The starting design is an antibody Fv that lies across a helix and neighboring strands of an archaeal dihydroneopterin aldolase.

Target: MEFSKGELNNREKVAFELGIKLGAIFHQFIGTPVSEKTKDSLENSIEESIKNQPYVEDVEIKIDLEEEEEYTSLSPQEIDSRVIIEVEDKRGIGRLKYTDNYPLMWIDRIKEKNNS

Starting design: VH: EVQLQESGPSLVKPSQTLSLTCSVTGDDINEGSWSWIRKFPGNKLEYMGYIGELKGAKYHPSLKSRISITRDTSKNQHYLQLSSVTTEDTATYYCANGSLDYWGEGTLVTVSA VL: DIVLTQSPATLSVTPGDSVSLSCRASQSVYYRLHWYQQKSHESPRLLIKYVKEIESGIPSRFSGSGSGTDFTLSINSVETEDFGMYFCQQNKSQPYTFGGGTKLEIK

The two are predicted to dock like this:
């Protein structure tokens, strides 16, 4: 699916897609029921859900629950995410992580795909 | 250009641990994911697992009890250990990056008494 | 596990022929289906990523098509250097899997 009505370069497309995917992780999955016994399954489900979307090369989700063994709702403090987007010759890496009392989203870097 | 090279023994006895090293040049292994794949006699490929950036390794369920994938970022290397091997583990072993667009040359490992 | 079934197992052709190799998935892999070539004594080489995206340096005679569960690798006018094994691979769901391969050989 083409996602722009104007001309964007590939770096701009990567940045836009990173924002969308990081936002989707936060807004779709915070509040999801989870426990120590189910967290690995939830990590996999989030990863697969986001990987179904266009331009996603890879997703890593790490959940560290504050409460042991208890069923809880996934909170912003408990999720760490890394998303890799590729559009043609560009590759971008984005993060979602609770930092300084804020669920911070940022772009780590955008670079040439495959070092070529 | 990213390049990967496997090294380790070509012959391992049953019940021992197979240990392989993947040396990477042209990329920094502390970024991204790094994978191991094997090819059995008869051309069957099996994705064994990977080590990710945020999480530890993830493994093929059939190997989970006896596989370990680790890395040493100071040497720019990642490693495969497969314990309790049998003759059914005889295969060519490849390392690759996470997207599988760069592969090592492969190393044949034979498990034989 | 998502099973990828490739057919035919062997395809014998004369250089200049055009061919199609099939890969069928046991459940939808969306567009996360990739094609690899492996020649004798070489490692696998990525040809096509995401069904139809031809990798840099790959001849334009290679193309991919399909969606969901049914995928095709096409080679228009086979060259002598194209003989070897072809594998499809999915990375939609873990464990990631490969097809059983199609051997392209000279007739």
């Amino acid at each position: 699916m083409e996602f722009s009505k104007g001309e964007l370069n590939n770096r701009e497309k990567v940045a836009f897609e990173l924002g969308i995917k990081l936002g989707a992780i936060f807004h779709q999955f915070i509040g999801t029921p989870v426990s120590e016994k189910t967290k690995d399954s939830l990590e996999n489900s989030i990863e697969e859900s986001i990987k179904n979307q266009p331009y996603v090369e890879d997703v890593e989700i790490k959940i560290d629950l504050e409460e042991e063994e208890e069923y809880t709702s996934l909170s912003p403090q408990e999720i760490d995410s890394r998303v890799i987007i590729e559009v043609e010759d560009k590759r971008g890496i984005g993060r979602l992580k609770y930092t300084d009392n804020y669920p911070l989203m940022w772009i780590d870097r955008i670079k040439e795909k495959n070092n070529s | 250009e990213v390049q990967l090279q496997e090294s380790g023994p070509s012959l391992v006895k049953p019940s021992q641990t197979l240990s392989l090293t993947c040396s990477v040049t042209g990329d920094d292994i502390n970024e991204g994911s790094w994978s191991w794949i094997r090819k059995f006699p008869g051309n069957k490929l099996e994705y064994m697992g990977y080590i990710g950036e945020l999480k530890g390794a993830k493994y093929h369920p059939s190997l989970k009890s006896r596989i370990s994938i680790t890395r040493d970022t100071s040497k720019n290397q990642h490693y495969l250990q497969l314990s309790s091997v049998t003759t059914e583990d005889t295969a060519t072993y490849y390392c690759a990056n996470g997207s599988l667009d760069y592969w090592g040359e492969g190393t044949l490992v034979t498990v034989s008494a | 596990d998502i099973v990828l079934t490739q057919s035919p197992a062997t395809l014998s052709v004369t250089p200049g022929d055009s061919v199609s190799l099939s890969c069928r998935a046991s459940q939808s892999v969306y567009y996360r289906l990739h094609w690899y070539q492996q020649k004798s004594h070489e490692s696998p080489r990525l040809l096509i990523k995401y069904v139809k995206e031809i990798e840099s340096g790959i001849p334009s005679r290679f193309s991919g098509s399909g969606s969901g569960t049914d995928f095709t690798l096409s080679i228009n006018s086979v060259e002598t250097e194209d003989f070897g094994m072809y594998f499809c691979q999915q990375n939609k769901s873990q464990p990631y899997t490969f097809g059983g391969g199609t051997k392209l050989e000279i007739k």

Binder residues are marked HC (heavy chain) or LC (light chain) and numbered sequentially along each chain; unmarked residues are the target's. CDR-H2 sits against the strand carrying E60, CDR-H1 reaches R109 and K111, and the LC loops gather around K51 and N52. All structures and effects on binding here are computed, not measured.

What do HC G32D and LC N91D do? The glycine has no stable target contact, and the asparagine's backbone hydrogen-bonds to K51.

Prediction: This mutant is expected to enhance affinity and becomes the parent sequence. HC D32 forms a salt bridge with R91, probably outweighing its closeness to acidic E57, while LC D91 keeps the backbone bond. Either mutation may contribute.

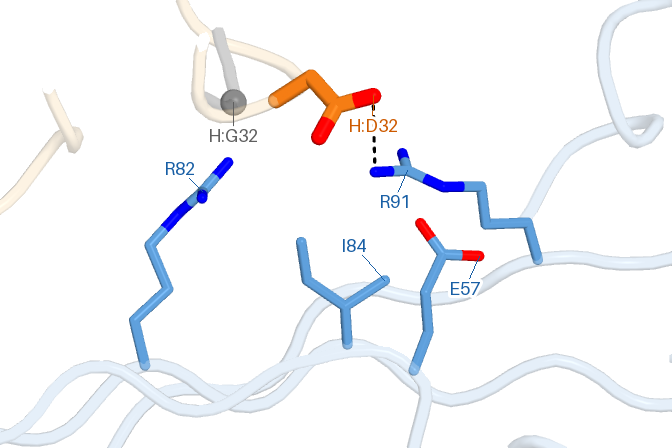
HC G32D near E57 and R91, with old side chains gray, new ones orange and target residues blue. Only one of the repeated predictions is pictured each time, with dashes for its possible hydrogen bonds; the discussion ignores those that don't recur across predictions.

How do HC E53L and HC K55R fare in CDR-H2? The glutamate touches R82 and bonds through its backbone to E60; the lysine pairs with E43 and E47.

Prediction: Binding is predicted to hold steady, so the parent sequence stays. Leucine preserves the glutamate's contacts and arginine keeps the salt bridges, which may explain the tie.

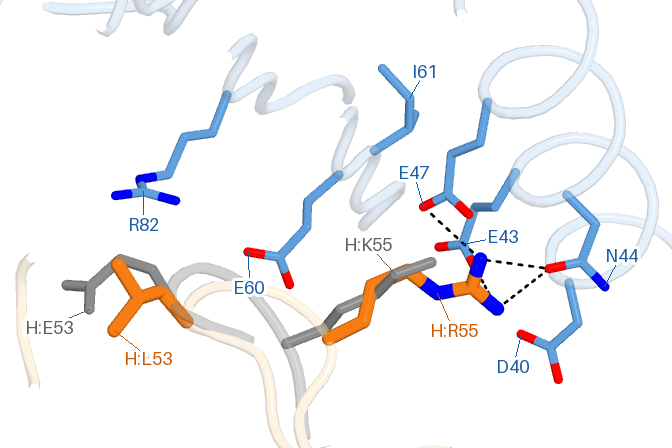
HC E53L and HC K55R with E43, E47, E60 and R82.

What about HC L54V with LC Y31S? The leucine rests against E60, D80, S81 and R82, while the CDR-L1 tyrosine bonds to the backbone of N52 and Q53.

Prediction: The pair is predicted to improve binding and is carried forward. Serine gives up the tyrosine's contacts, but valine additionally touches R95, and HC E53 gains salt bridges with R82 and R95. The smaller hydrophobic residue may let CDR-H2 settle more favorably.

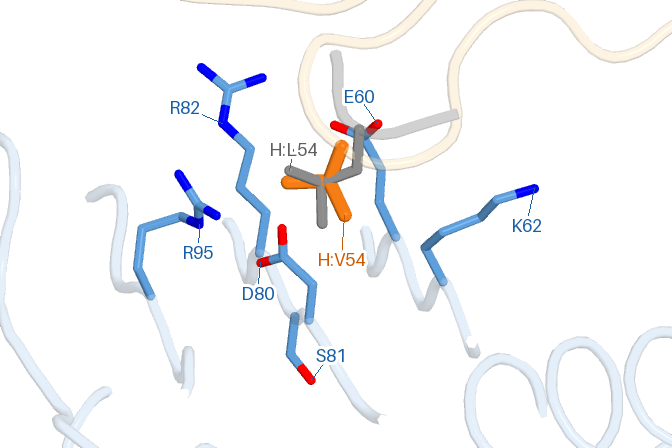
HC L54V among E60, D80, R82 and R95.

What follows from HC V54P and LC Y30T? The valine lies between E60 and R82, its backbone bonded to E60, and the tyrosine leans on N52.

Prediction: Affinity is expected to be greatly reduced, and the mutant is dropped. No reliable pose emerges. Proline lacks a backbone NH and restricts loop shape, so it may disrupt the pairing with E60.

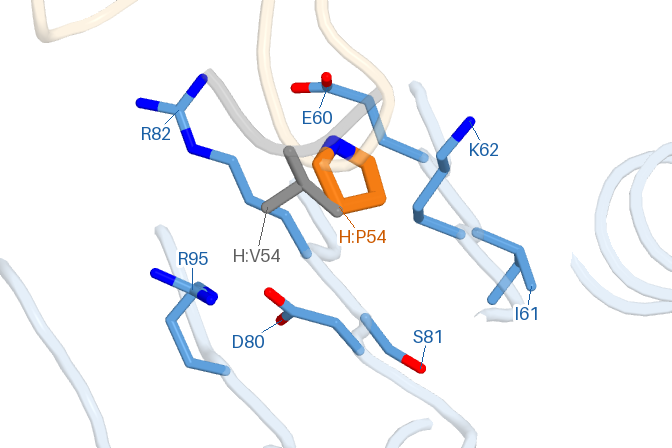
HC V54P laid onto the parent's pose, with E60, D80 and R82.

How does the parent sequence respond to HC E31D and LC Q94R? The glutamate pairs with R109 and K111; the CDR-L3 glutamine only grazes E47.

Prediction: Together they are expected to enhance affinity, and both are kept. Aspartate retains the salt bridges and touches I93. Arginine pairs with E47 and D58, an attraction that plausibly outweighs having K51 nearby.

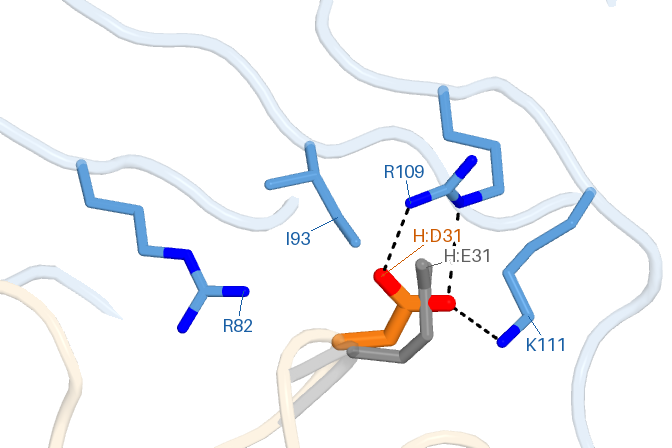
HC E31D with I93, R109 and K111.

What happens with HC V54S and HC S99R? The valine nestles among E60, K62, D80, R82 and R95, and the CDR-H3 serine hydrogen-bonds to E57.

Prediction: This mutant is predicted to impair binding severely and is set aside. Arginine forms a salt bridge with E57, but HC S54 makes little contact and the pose shifts. Lost hydrophobic packing, arginine's bulk or both could be responsible.

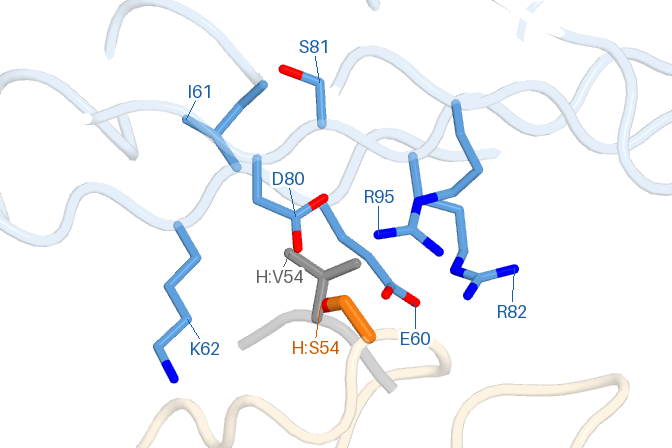
HC V54S with E60, K62, D80, R82 and R95.

Where do HC G52N and HC Y102L lead? The glycine brushes E60, while the CDR-H3 tyrosine bonds to N114 and touches S116 in the target's tail.

Prediction: They are expected to reduce affinity, so neither stays. Asparagine adds little contact, and leucine touches only N114, suggesting that it covers the tail less well than a ring does.

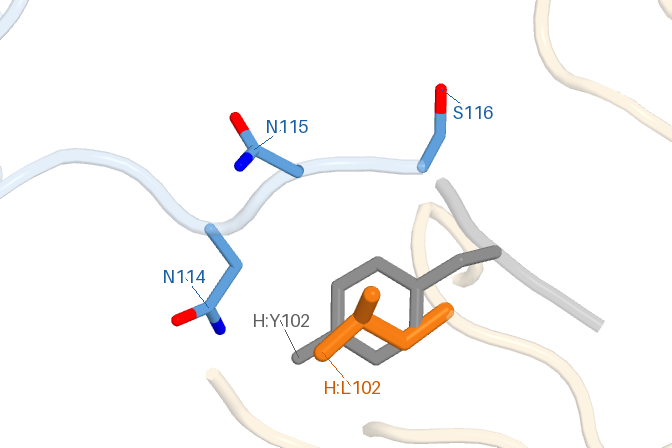
HC Y102L beside N114, N115 and S116.

What if HC Y102F and LC Y30F each remove a hydroxyl? The first tyrosine bonds to N114, and the second rests on N52.

Prediction: Expected affinity is about the same, and the parent sequence stands. HC F102 lies along N114, N115 and S116, and LC F30 still meets N52. The hydroxyls appear dispensable when the rings remain.

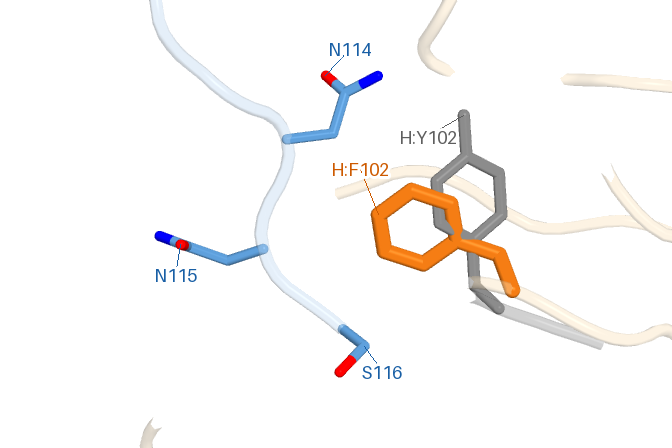
HC Y102F beside N114, N115 and S116.

How do HC D32T and LC K92R compare with the parent sequence? The aspartate forms a salt bridge with R91, the CDR-L3 lysine with E48.

Prediction: Impaired binding is predicted, and both are discarded. Arginine keeps the E48 bridge and bonds to N52, but threonine loses R91. That loss is the likelier cause, even though HC D101 now pairs with R91.

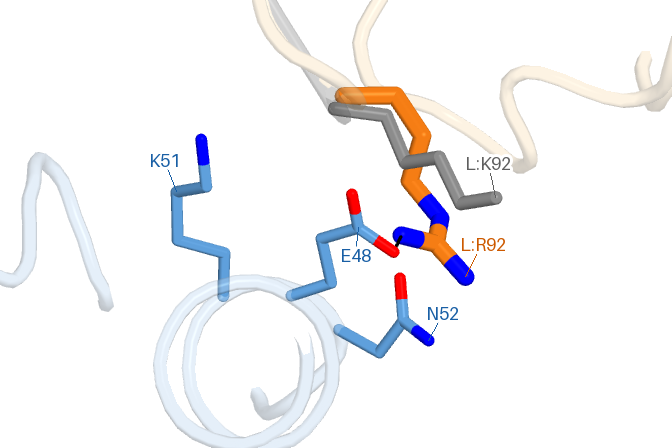
LC K92R with E48, K51 and N52.

What comes of HC D32E with LC S93K? The aspartate pairs with R91, and the serine hydrogen-bonds to E48.

Prediction: This mutant is expected to reduce affinity and is not kept. Glutamate reaches R91 and K111, but neighboring HC D31 loses its contacts with R91 and I93, and lysine scarcely meets E48. The longer acid may unsettle CDR-H1, or the serine's bond may be missed.

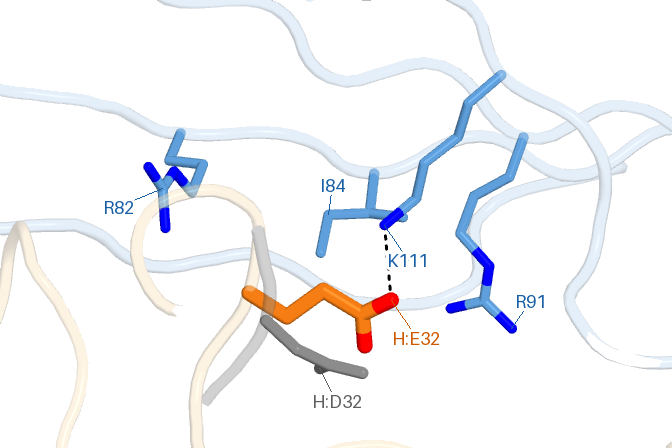
HC D32E with I84, R91 and K111.

What is the effect of HC K55R and LC Y50F? The lysine pairs with E43 and E47; the CDR-L2 tyrosine bonds to E57 and the backbone of V56.

Prediction: Binding is predicted to change little, leaving the parent sequence in place. Arginine keeps the salt bridges and bonds to N44, while phenylalanine rests against E57, perhaps offsetting the lost hydrogen bonds.

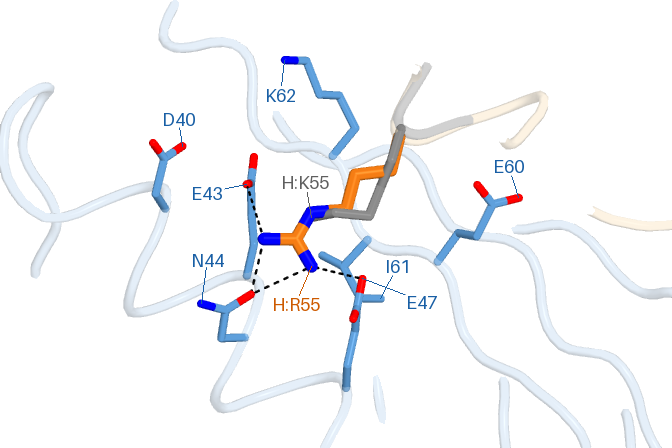
HC K55R with E43, N44, E47 and E60.

How do HC D101Y and LC R94S play out? The CDR-H3 aspartate sits near acidic E57 and E86, while the arginine pairs with E47 and D58.

Prediction: The combination is predicted to impair binding and is left behind. Tyrosine touches N114, and serine has no lasting contact. Losing the arginine's salt bridges probably costs more than relieving charge repulsion returns.

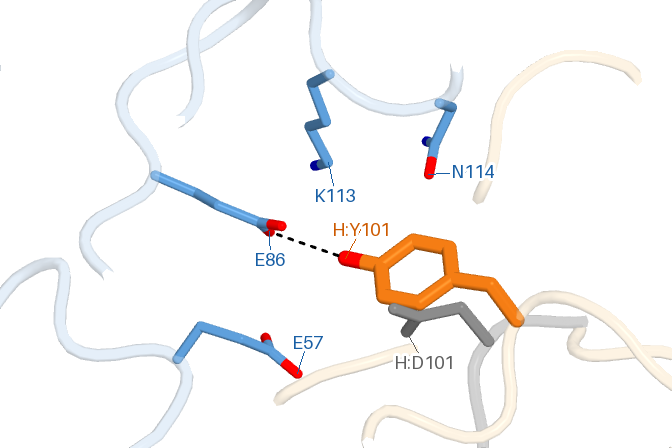
HC D101Y with E57, E86 and N114.

What about HC D32Q together with HC E53K? The aspartate pairs with R91; the glutamate pairs with R82 and R95 and lies near D108.

Prediction: These mutations are expected to reduce affinity sharply, and neither is adopted. The pose is too uncertain to read contacts from, but neutralizing one acid and reversing another likely clashes with this arginine-rich surface.

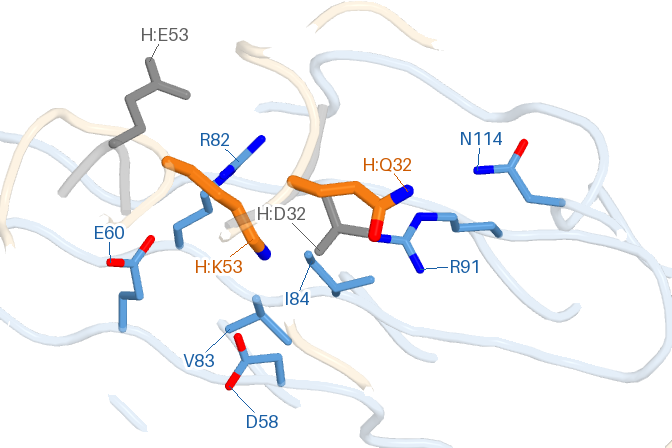
HC D32Q and HC E53K laid onto the parent's pose, with E60, R82 and R91.

What do HC D32W and LC Y30E bring? They replace the aspartate paired with R91 and the tyrosine resting on N52.

Prediction: Binding is predicted to be impaired, so the parent sequence remains. Tryptophan lies against I84 and R91, and glutamate hardly reaches N52. The added packing apparently cannot make up for the lost salt bridge and tyrosine contact.

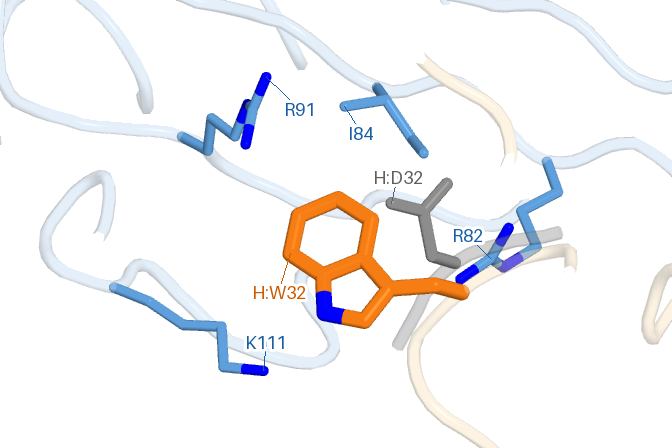
HC D32W with R82, I84 and R91.

How do HC D32K and LC Y50W affect the interface? The aspartate's partner is R91, and the tyrosine bonds to V56 and E57.

Prediction: Reduced affinity is expected, and the mutant is passed over. Lysine finds no stable partner, tryptophan touches E57 and E86 without the hydrogen bonds, and the pose moves. A positive charge near R91 plausibly contributes.

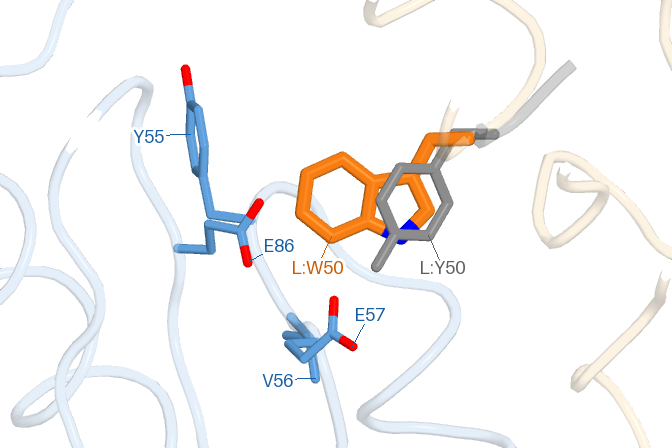
LC Y50W with V56, E57 and E86.

The best design carries HC E31D, HC G32D, HC L54V, LC Y31S, LC N91D and LC Q94R. It has a confidently modelled interface and is predicted to bind far better than the start.

Final design: VH: EVQLQESGPSLVKPSQTLSLTCSVTGDDINDDSWSWIRKFPGNKLEYMGYIGEVKGAKYHPSLKSRISITRDTSKNQHYLQLSSVTTEDTATYYCANGSLDYWGEGTLVTVSA VL: DIVLTQSPATLSVTPGDSVSLSCRASQSVYSRLHWYQQKSHESPRLLIKYVKEIESGIPSRFSGSGSGTDFTLSINSVETEDFGMYFCQQDKSRPYTFGGGTKLEIK

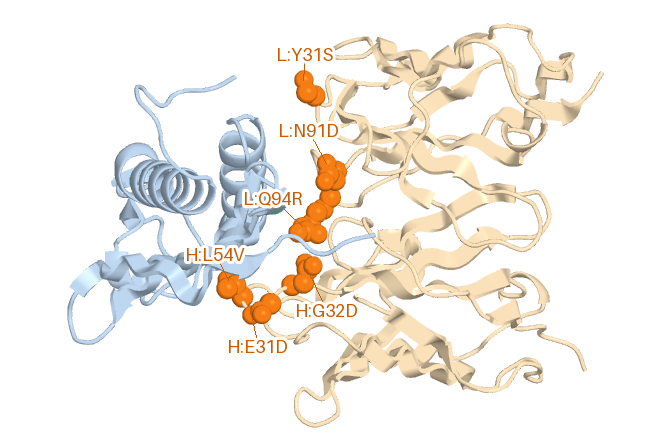
The final complex, with the target pale blue, the binder pale orange and side chains that differ from the start as orange spheres.

Because the mutations come in pairs, each position's preference is an inference. The predictions favor acids facing the target's basic patch: HC D31 for R109 and K111, HC D32 for R91, and HC E53 for R82 and R95, although leucine is tolerated there in an earlier parent. They favor bases facing its acidic patch: lysine or arginine at HC 55 for E43 and E47, and LC R94 for E47 and D58.

They also favor a compact hydrophobic valine at HC 54, with its backbone bonded to E60, and tyrosine or phenylalanine at HC 102, LC 30 and LC 50. Around K51, LC R32, LC D91 and LC Y96 supply hydrogen bonds. The predictions argue against proline or serine at HC 54, a positive charge at HC 53, and replacing HC D32, even with glutamate.